Scientist: What is the target, and which part of it does the binder cover?

Colleague: It is a monooxygenase from the Thermoproteaceae, or possibly one domain of it. The binder is a 68-residue minibinder. The two starting sequences are:

Target: MVGYTVIGAGIAGLVLAQELKRLGASVEVIEYRERVGGIHALQPELAGLAEAASAELGVKLGASAVRVGDEIYAVGRDWHEKLGSSAVAATGFRAATLPELGIYGDRPAGVYVHQAVMDMMLYGLLPGRRVVVYGDNPYAAILSAELLRRGCEVKLVIAGDADASLGGLDVIRGSIKYVKGRDRVRGVLVNGEWVAADSLVVSFFKPFNPFPELRGVGQAVIDTYDSSVVMESSRILARELAAGGGGEAIEIDSDVPIYPGSKVSRDSRRIIVLIRSGVLFINDKEYVVRNGPAVVELPDVERAVIRGGPP

Starting binder: MSEEEEFYMEKQEELAILMIKYAESKDPEDLKDILEFAKKHPYGHPLFEPAYRVAGSILNDAIEKLKK

Predicted starting complex, target first:
Amino acid sequence: MVGYTVIGAGIAGLVLAQELKRLGASVEVIEYRERVGGIHALQPELAGLAEAASAELGVKLGASAVRVGDEIYAVGRDWHEKLGSSAVAATGFRAATLPELGIYGDRPAGVYVHQAVMDMMLYGLLPGRRVVVYGDNPYAAILSAELLRRGCEVKLVIAGDADASLGGLDVIRGSIKYVKGRDRVRGVLVNGEWVAADSLVVSFFKPFNPFPELRGVGQAVIDTYDSSVVMESSRILARELAAGGGGEAIEIDSDVPIYPGSKVSRDSRRIIVLIRSGVLFINDKEYVVRNGPAVVELPDVERAVIRGGPP
Amino acid sequence: MSEEEEFYMEKQEELAILMIKYAESKDPEDLKDILEFAKKHPYGHPLFEPAYRVAGSILNDAIEKLKK
Repeated sequence: MVGYTVIGAGIAGLVLAQELKRLGASVEVIEYRERVGGIHALQPELAGLAEAASAELGVKLGASAVRVGDEIYAVGRDWHEKLGSSAVAATGFRAATLPELGIYGDRPAGVYVHQAVMDMMLYGLLPGRRVVVYGDNPYAAILSAELLRRGCEVKLVIAGDADASLGGLDVIRGSIKYVKGRDRVRGVLVNGEWVAADSLVVSFFKPFNPFPELRGVGQAVIDTYDSSVVMESSRILARELAAGGGGEAIEIDSDVPIYPGSKVSRDSRRIIVLIRSGVLFINDKEYVVRNGPAVVELPDVERAVIRGGPP
Repeated sequence: MSEEEEFYMEKQEELAILMIKYAESKDPEDLKDILEFAKKHPYGHPLFEPAYRVAGSILNDAIEKLKK
């Protein structure tokens, strides 16, 4: 029986652990927060799924995975454990930084990342009274709605074409270039005009596996806001880990990025194509991806050739 | 990896060494090293935050024990 340590108790980590356990593995889940659910905790259905999975699994809360030299450890309040190569990074997105977003100016108090604001709210705290939320994704709207419900004045600035149609939100399509404030945020520059605010919440995300020597799953390695894709990445990885490289596999020759890699078990035949949209040819059969990354089921063959079409 | 990412990964490692030392020793003297580190690096950067949060819990538990 193979034992796994899953780093992170967001939806990806919990689904991975459930599926590994169902497949006969011994599984430990660690989570640095005092609650499960990660980024999805403000979505009631997903928060409920996380709580149910946690009750089944026994999650070690208040424990972080850390690197020291070439080793990875789990560290809790009064314990530590060296982790082996059977640990899995289900660590979720990292936040983008202000320089990465091209936001310049002062660096006062009152600038927060999305995840820090979620943590504040768990402890009954709010980021400010007049909050600007800036993001390019549907999580930004969800956070904005929750802040509004809790009594903040909220202005949501949406970069690009992300859906922000939640009712009651004051929405601006545009970008923020500058933050001002001596000791605390006093305003942000939105589409060339100053907007008064006492806080700026940055709701932009990047996949980042902080343990590149470990397999990654979910939003640590996949740039998606689709929870069904997150969960399926976990099921795919669980099946591949349980197979242990044994059995028949499909070899994949792809010119587009894919998850989990260039092989998948022939019993599973599922991968995730890591493109936002486009046309693919899989052994000359056409597939259209409209809202990627997307789950694709491969034909029952020994070799799949995946080629992207013209943009 | 960016220079910023590299910096915070190094800070995470520095903190991890202190936390592991305390977890092994259970010596209150080793908590002082964690506290001094936290004072010098009060930032909540995403690459650093998970370790920093657990360190905060360690320190908070020590404070609660002193109230007994």

The site is a patch of strand and loop. Val66, Val68, Tyr73 and Val75 give it a greasy centre, with His80 alongside. Around them lie Tyr32, Arg33 and Glu34 in one loop, Arg77, Asp78 and Trp79 in another, and Phe208 further out. The binder's first helix runs over the valines, while its third helix faces Tyr32, Ser64 and Arg77. Structures and outcomes alike are computed: what I can give you is a predicted change in binding, not a measured one.

Scientist: Start with the third helix. Val54 sits against the target's Tyr32, Ala63, Ser64 and Gly76. I'm tempted to drop Val54Phe from the panel. Would that mean missing a better binder?

Colleague: No, drop it; predicted binding falls a long way. The model no longer settles on a reliable placement for Phe54, so there are no new contacts to read. My inference is size: a large aromatic ring may be too much for a spot where valine already touches four residues. The starting design remains the baseline.

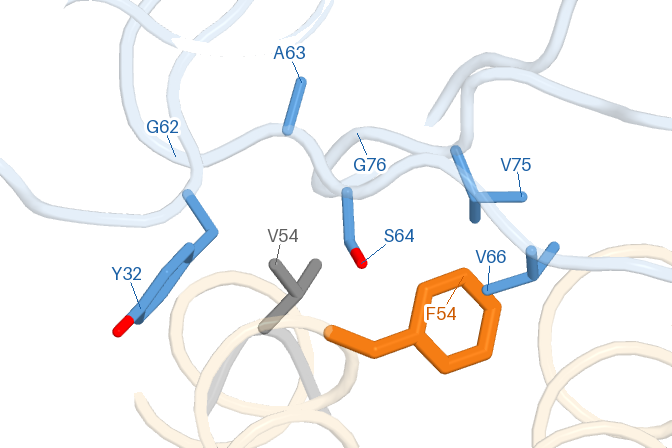
Close-up of Val54Phe laid onto the earlier design's pose, with the old side chain gray, the new one orange, and the target's Tyr32, Gly62, Ala63, Ser64, Val66, Val75 and Gly76 blue. Throughout, dashed lines are the polar contacts of just the one model drawn; the text counts only contacts that most of the models share.

Scientist: One turn earlier in that helix, Pro50 rests on the target's Tyr32. Is the Pro50Asn variant predicted to strengthen or weaken binding to the target?

Colleague: Predicted to weaken it, and severely. Asn50 has no dependable position in the model. A likely reason is polarity: proline offers Tyr32 a nonpolar surface, and asparagine replaces it with a polar amide. The baseline is unchanged.

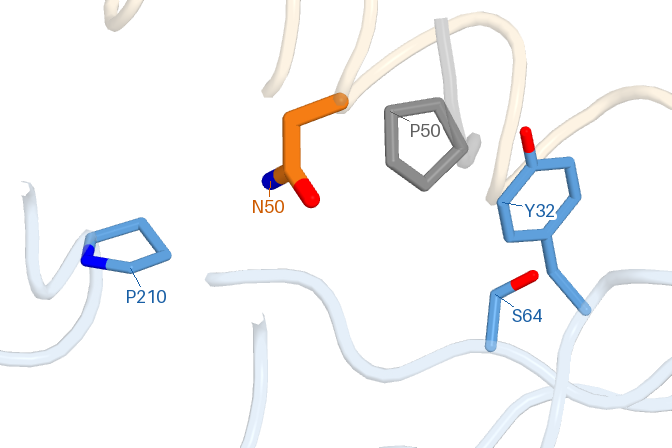
Close-up of Pro50Asn with the target's Tyr32, Ser64 and Pro210.

Scientist: Back to position 54, where the baseline still has valine against Tyr32, Ala63, Ser64 and Gly76. Does Val54Thr disrupt the binder's association with the target?

Colleague: No, association is predicted to improve. Thr54 hydrogen-bonds to both the side chain and the backbone of the target's Ser64, and it lies against Val75 and Gly76. Elsewhere, the binder's Gln12 gains a hydrogen bond to the backbone of Arg67, while two salt bridges disappear: Glu5 with Arg94 and Asp61 with Arg77. The probable gain is that threonine stays small, as valine is, but adds a hydroxyl that can pair with Ser64. This candidate becomes the baseline.

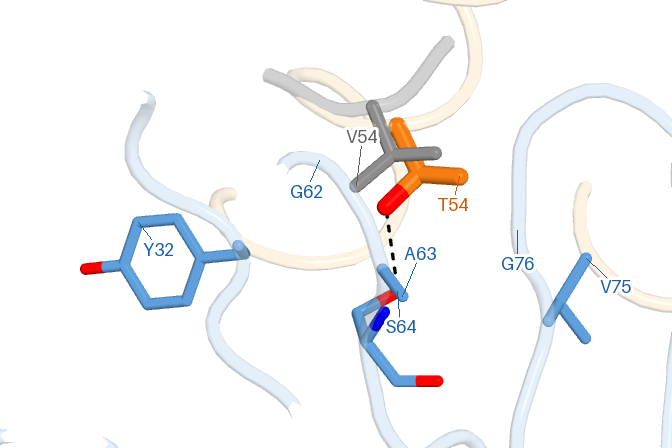
Close-up of Val54Thr with the target's Tyr32, Gly62, Ala63, Ser64, Val75 and Gly76.

Scientist: On the first helix, Glu13 lies against the target's Val68 and hydrogen-bonds to the backbone of Gly69. I'm tempted to drop Glu13Arg from the panel. Would that lose us a better binder?

Colleague: No, it can go; the prediction is much weaker binding. Arg13 is not placed with any confidence. The replacement reverses the charge and removes the carboxylate that bonded to Gly69, which may be what hurts. Glu13 stays in the baseline.

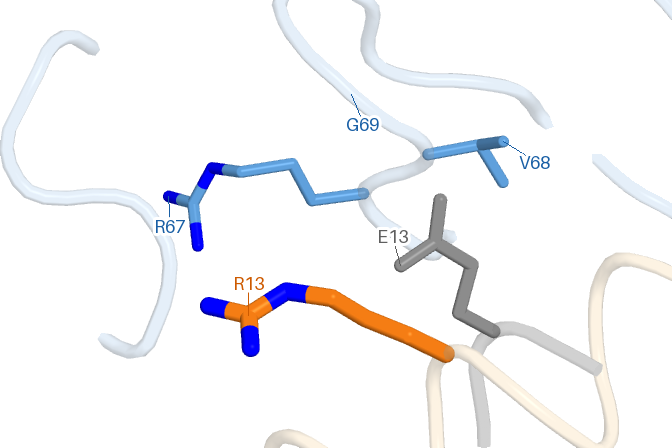
Close-up of Glu13Arg with the target's Arg67, Val68 and Gly69.

Scientist: The next candidate carries two replacements, Gln12His and Ile58Asp. Gln12 touches the target's Val66 and hydrogen-bonds to the backbone of Arg67; Ile58, on the third helix, covers Arg77. Is the pair predicted to strengthen or weaken binding?

Colleague: To weaken it, by a large margin. Neither new side chain gets a trustworthy position, so the contacts don't explain the drop. An aspartate near Arg77 might even look attractive on charge alone. With both changed at once, the blame can't be assigned. The baseline keeps Gln12 and Ile58.

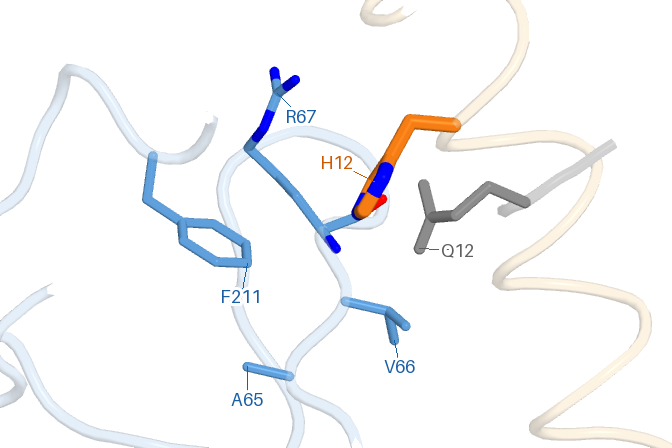
Close-up of Gln12His with the target's Ala65, Val66, Arg67 and Phe211.

Scientist: Ile20 is in the middle of the greasy patch, against the target's Tyr73, Val75 and His80. Does Ile20Val disrupt the binder's association with the target?

Colleague: Yes, the predicted disruption is large. Val20 still reaches Tyr73 but loses Val75 and His80, and the binder's Ala23 comes away from Trp79. Glu5 regains its salt bridge with Arg94 and Pro46 touches Ala95, yet neither makes up for the loss. Valine is one carbon shorter, so it probably fills this patch less well. Ile20 stays.

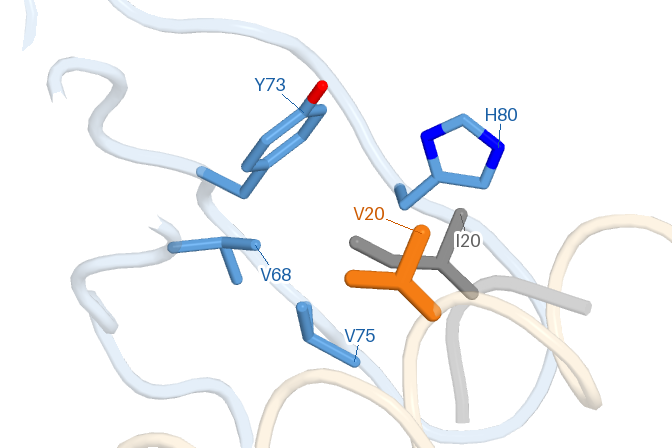
Close-up of Ile20Val with the target's Val68, Tyr73, Val75 and His80.

Scientist: Another double: Glu24Asp and Arg53Ile. Glu24 packs against the target's His80 and hydrogen-bonds to it. Arg53 covers Tyr32 and forms a salt bridge with Asp119, but its positive charge is also close to Arg33. I'm tempted to drop this pair from the panel. Would that mean missing a better binder?

Colleague: Yes, keep it; it is predicted to bind better. Asp24 preserves both contacts with His80. Ile53 keeps Tyr32 and gives up Asp119. Nearby, the binder's Glu49 picks up a salt bridge with Arg33, though it leaves Tyr32. Ala23 now touches Asp78, Pro46 touches Phe208, and Thr54 loses Val75. Removing a positive charge beside Arg33 may help, but the two replacements arrive together, so neither earns the credit alone. Both enter the baseline.

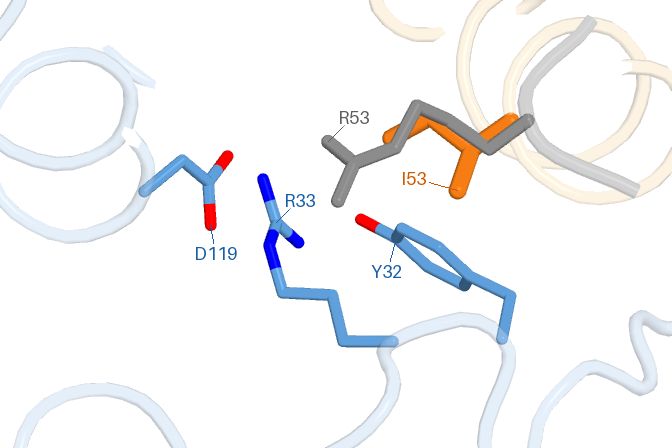
Close-up of Arg53Ile with the target's Tyr32, Arg33 and Asp119.

Scientist: Leu47, in the loop before the third helix, packs against the target's Phe208. Is the Leu47Ile variant predicted to strengthen or weaken binding to the target?

Colleague: Neither; predicted binding stays about the same. Ile47 makes the same contact with Phe208. The two side chains are equal in size and both nonpolar, which probably explains the tie. The baseline keeps leucine.

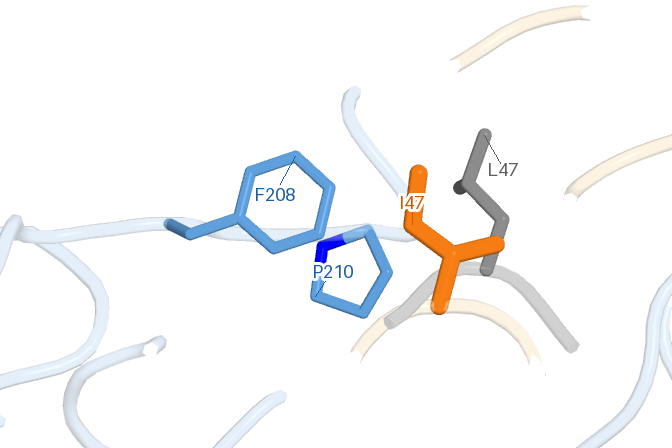
Close-up of Leu47Ile with the target's Phe208 and Pro210.

Scientist: Now Phe37His with Ser57Tyr. Phe37, on the second helix, has no steady contact with the target, while Ser57 on the third hydrogen-bonds to Glu34. Does this pair disrupt the binder's association with the target?

Colleague: Yes, it is predicted to bind worse, though not disastrously. His37 also makes no steady contact. Tyr57 touches the target's Arg33, Glu34, Gly62 and Arg77, and hydrogen-bonds to the backbone of Tyr32; Asp61 gains a salt bridge with Arg77. So contacts increase while the prediction gets worse, and the list doesn't say why. Nor does this candidate show which replacement is responsible. The baseline holds.

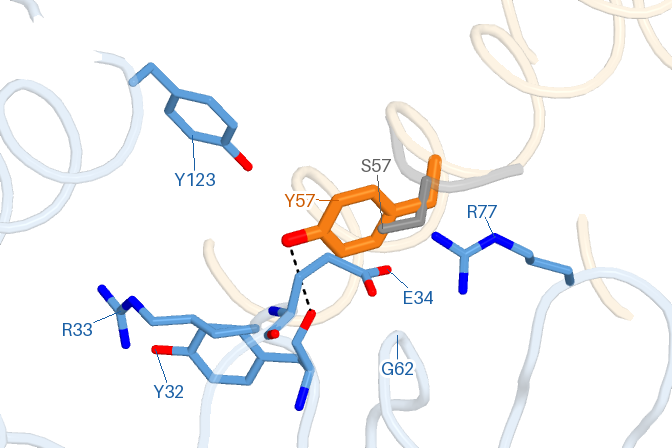
Close-up of Ser57Tyr with the target's Tyr32, Arg33, Glu34, Gly62, Arg77 and Tyr123.

Scientist: Position 13 again. Glu13 still packs on the target's Val68 and hydrogen-bonds to the backbone of Gly69. I'm tempted to leave Glu13Met out of the panel. Would a better binder be missed?

Colleague: No, leave it out; binding is predicted to drop sharply. Met13 keeps the contact with Val68 but loses the hydrogen bond to Gly69. Arginine at this position also lacks the carboxylate, and it fares just as badly in kind. That suggests the polar contact matters more here than extra grease. Glu13 remains.

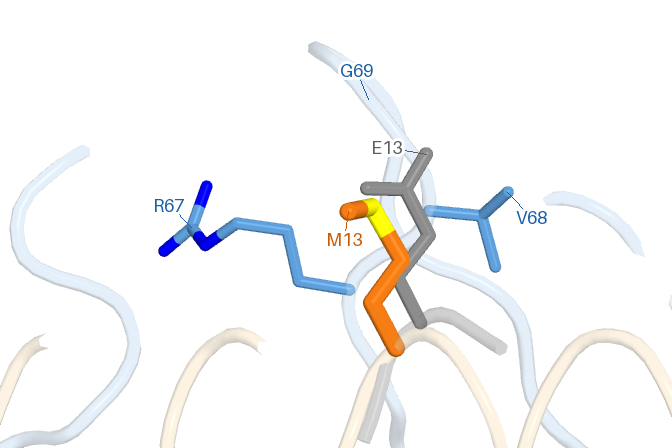
Close-up of Glu13Met with the target's Arg67, Val68 and Gly69.

Scientist: The next candidate has Ile53Lys and Thr54Val. In the baseline, Ile53 covers the target's Tyr32 and Thr54 hydrogen-bonds to Ser64. Is it predicted to strengthen or weaken binding?

Colleague: To weaken it. Lys53 still covers Tyr32 and forms a salt bridge with Asp119, but its charge sits near Arg33. Val54 returns to Tyr32, Ala63, Ser64 and Gly76 without the hydrogen bond. Gln12 also loses its contacts with Arg67, and Pro46 leaves Arg94. The lost bond to Ser64 is a plausible part of the cost, since Val54Thr alone is favored earlier, but the share due to Lys53 stays open. Ile53 and Thr54 are kept.

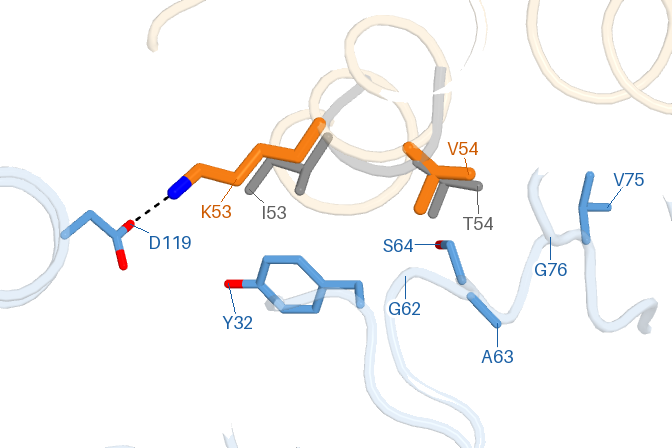
Close-up of Thr54Val and Ile53Lys with the target's Tyr32, Gly62, Ala63, Ser64, Val75, Gly76 and Asp119.

Scientist: Near the start of the first helix, Met9 packs on the target's Arg67. Does Met9Trp disrupt the binder's association with the target?

Colleague: No, the prediction is that association is promoted. Trp9 keeps Arg67 and adds Pro210. A broad aromatic side chain can cover more surface than methionine, which is the likely benefit. Trp9 joins the baseline.

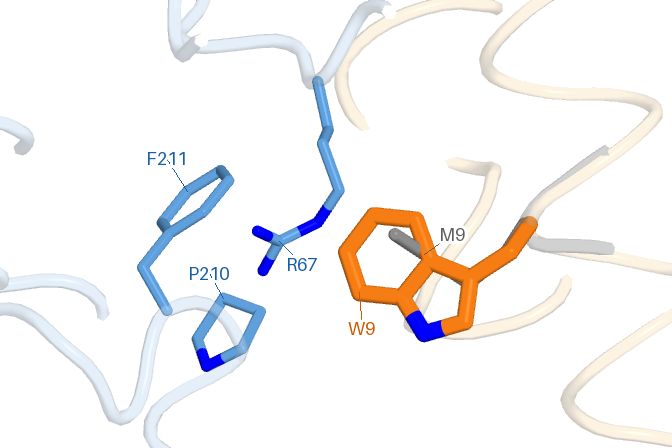
Close-up of Met9Trp with the target's Arg67, Pro210 and Phe211.

Scientist: Here is Ser57Tyr by itself, on the baseline that now has Trp9. Ser57 hydrogen-bonds to the target's Glu34. I'm tempted to drop it from the panel. Would that mean missing a better binder?

Colleague: No, drop it; binding is predicted to decline. Tyr57 touches Glu34, Gly62 and Arg77 and hydrogen-bonds to the backbone of Tyr32, and Asp61 forms a salt bridge with Arg77. Against that, the binder's Lys26 loses its hydrogen bond to the backbone of Asp78. The bulk of tyrosine may carry a cost that the contacts don't show. On its own, then, this replacement is unfavorable, and Ser57 stays.

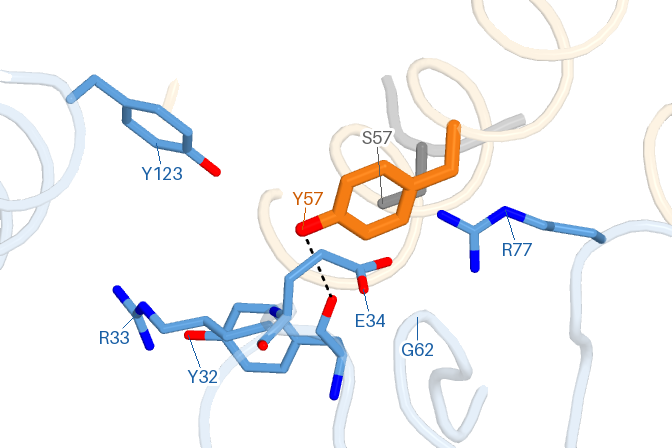
Close-up of Ser57Tyr alone with the target's Tyr32, Arg33, Glu34, Gly62, Arg77 and Tyr123.

Scientist: And Ser57Tyr together with Leu47Tyr? Leu47 packs on the target's Phe208, and Ser57 bonds to Glu34 as before. Is that variant predicted to strengthen or weaken binding to the target?

Colleague: Predicted to weaken it. Tyr47 still packs on Phe208, and Tyr57 makes the same contacts as it does alone. Thr54 even gains a hydrogen bond to the backbone of Gly62. Tyr57 is already unfavorable by itself, so it may account for the decline; what Tyr47 contributes is unknown. The baseline is unchanged.

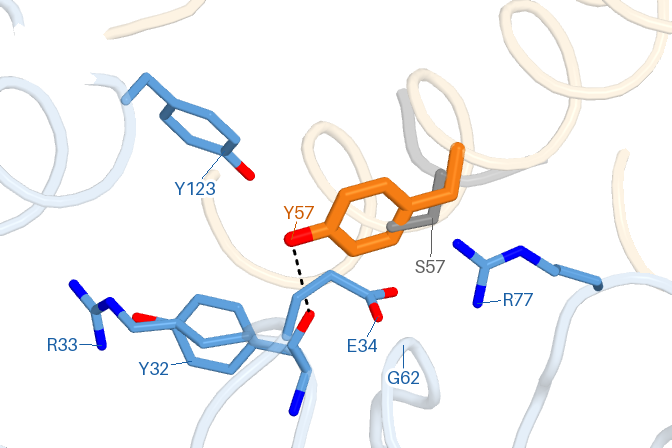
Close-up of Ser57Tyr, from the candidate that also has Leu47Tyr, with the target's Tyr32, Arg33, Glu34, Gly62, Arg77 and Tyr123.

Scientist: Next, Trp9Gln with Ile34Val. Trp9 covers the target's Arg67 and Pro210; Ile34, on the second helix, has no steady contact with the target. Does this pair disrupt the binder's association with the target?

Colleague: Yes, association is predicted to suffer. Gln9 makes only marginal contact with Arg67 and none with Pro210. Val34 stays out of contact, and Lys26 loses its bond to Asp78. Glutamine's smaller, polar side chain probably covers this spot poorly, though Ile34Val could also play a part. Trp9 and Ile34 are retained.

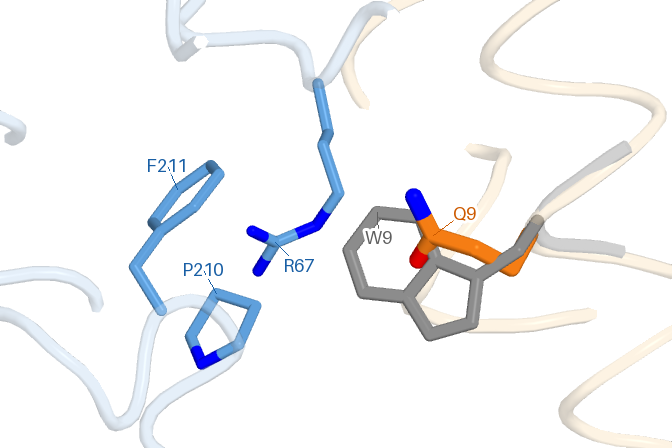
Close-up of Trp9Gln with the target's Arg67, Pro210 and Phe211.

Scientist: Then Ala16Pro with Ile20Val. Ala16 sits on the target's Val66, and Ile20 on Tyr73, Val75 and His80. I'm tempted to drop this one from the panel. Would that mean missing a better binder?

Colleague: No, drop it; predicted binding collapses. Neither new residue is placed reliably. Ile20Val is already very unfavorable alone, and proline within a helix tends to break it, so both may contribute. Proline's own share can't be separated here. The baseline stands.

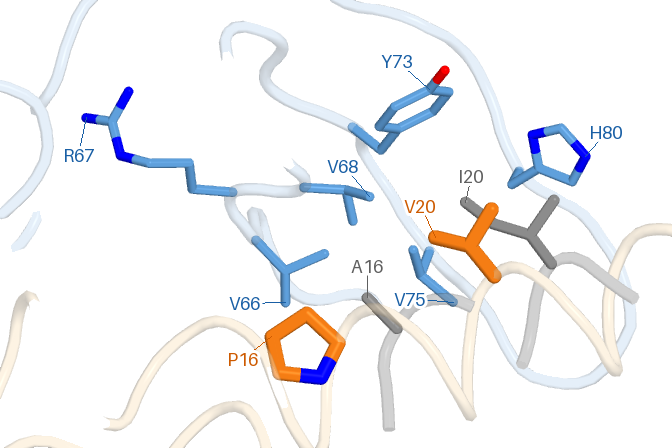
Close-up of Ile20Val and Ala16Pro with the target's Val66, Arg67, Val68, Tyr73, Val75 and His80.

Scientist: So which design comes out best overall?

Colleague: The one with Met9Trp, Glu24Asp, Arg53Ile and Val54Thr. It is predicted to bind far better than the start, and its modelled interface is confident. Whether it really binds is unknown.

Final binder: MSEEEEFYWEKQEELAILMIKYADSKDPEDLKDILEFAKKHPYGHPLFEPAYITAGSILNDAIEKLKK

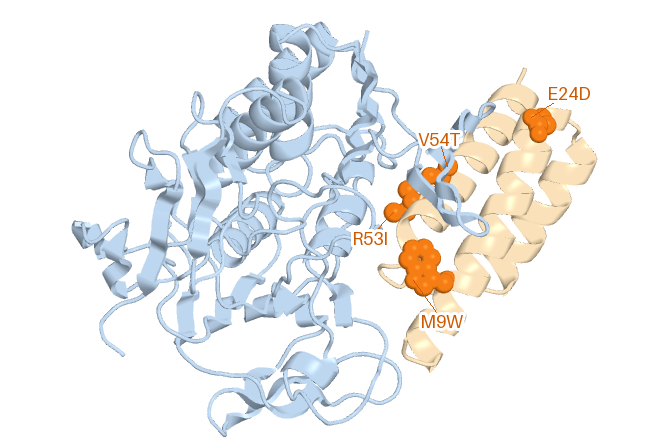
The whole final complex, with the target pale blue, the binder pale orange, and the side chains that differ from the start as orange spheres.

Scientist: What does this target want from a binder, then?

Colleague: On the first helix, the predictions favor a full-sized isoleucine at 20 over the target's Tyr73, Val75 and His80; even valine is too little. They favor glutamate at 13, which pairs with the backbone of Gly69, and neither arginine nor methionine replaces it. At 9 they favor a broad aromatic over Arg67 and Pro210.

On the third helix, they favor proline at 50 against Tyr32, and a small side chain with a hydroxyl at 54 beside Ser64. Phenylalanine at 54 is one to avoid. Serine at 57 is preferred to tyrosine, however many contacts tyrosine makes. At 47, leucine and isoleucine serve equally well against Phe208.

Other positions are less certain. Isoleucine at 53 and aspartate at 24 are favored only as a pair, and lysine at 53 is tested only alongside Val54. Changes at 12, 16 and 58 fail only in company, so keeping Gln12, Ala16 and Ile58 is the cautious choice, not a proven need. The broader lesson is to fill the greasy centre fully, match the polar spots at its edge, and not take a longer list of contacts as a sign of stronger predicted binding.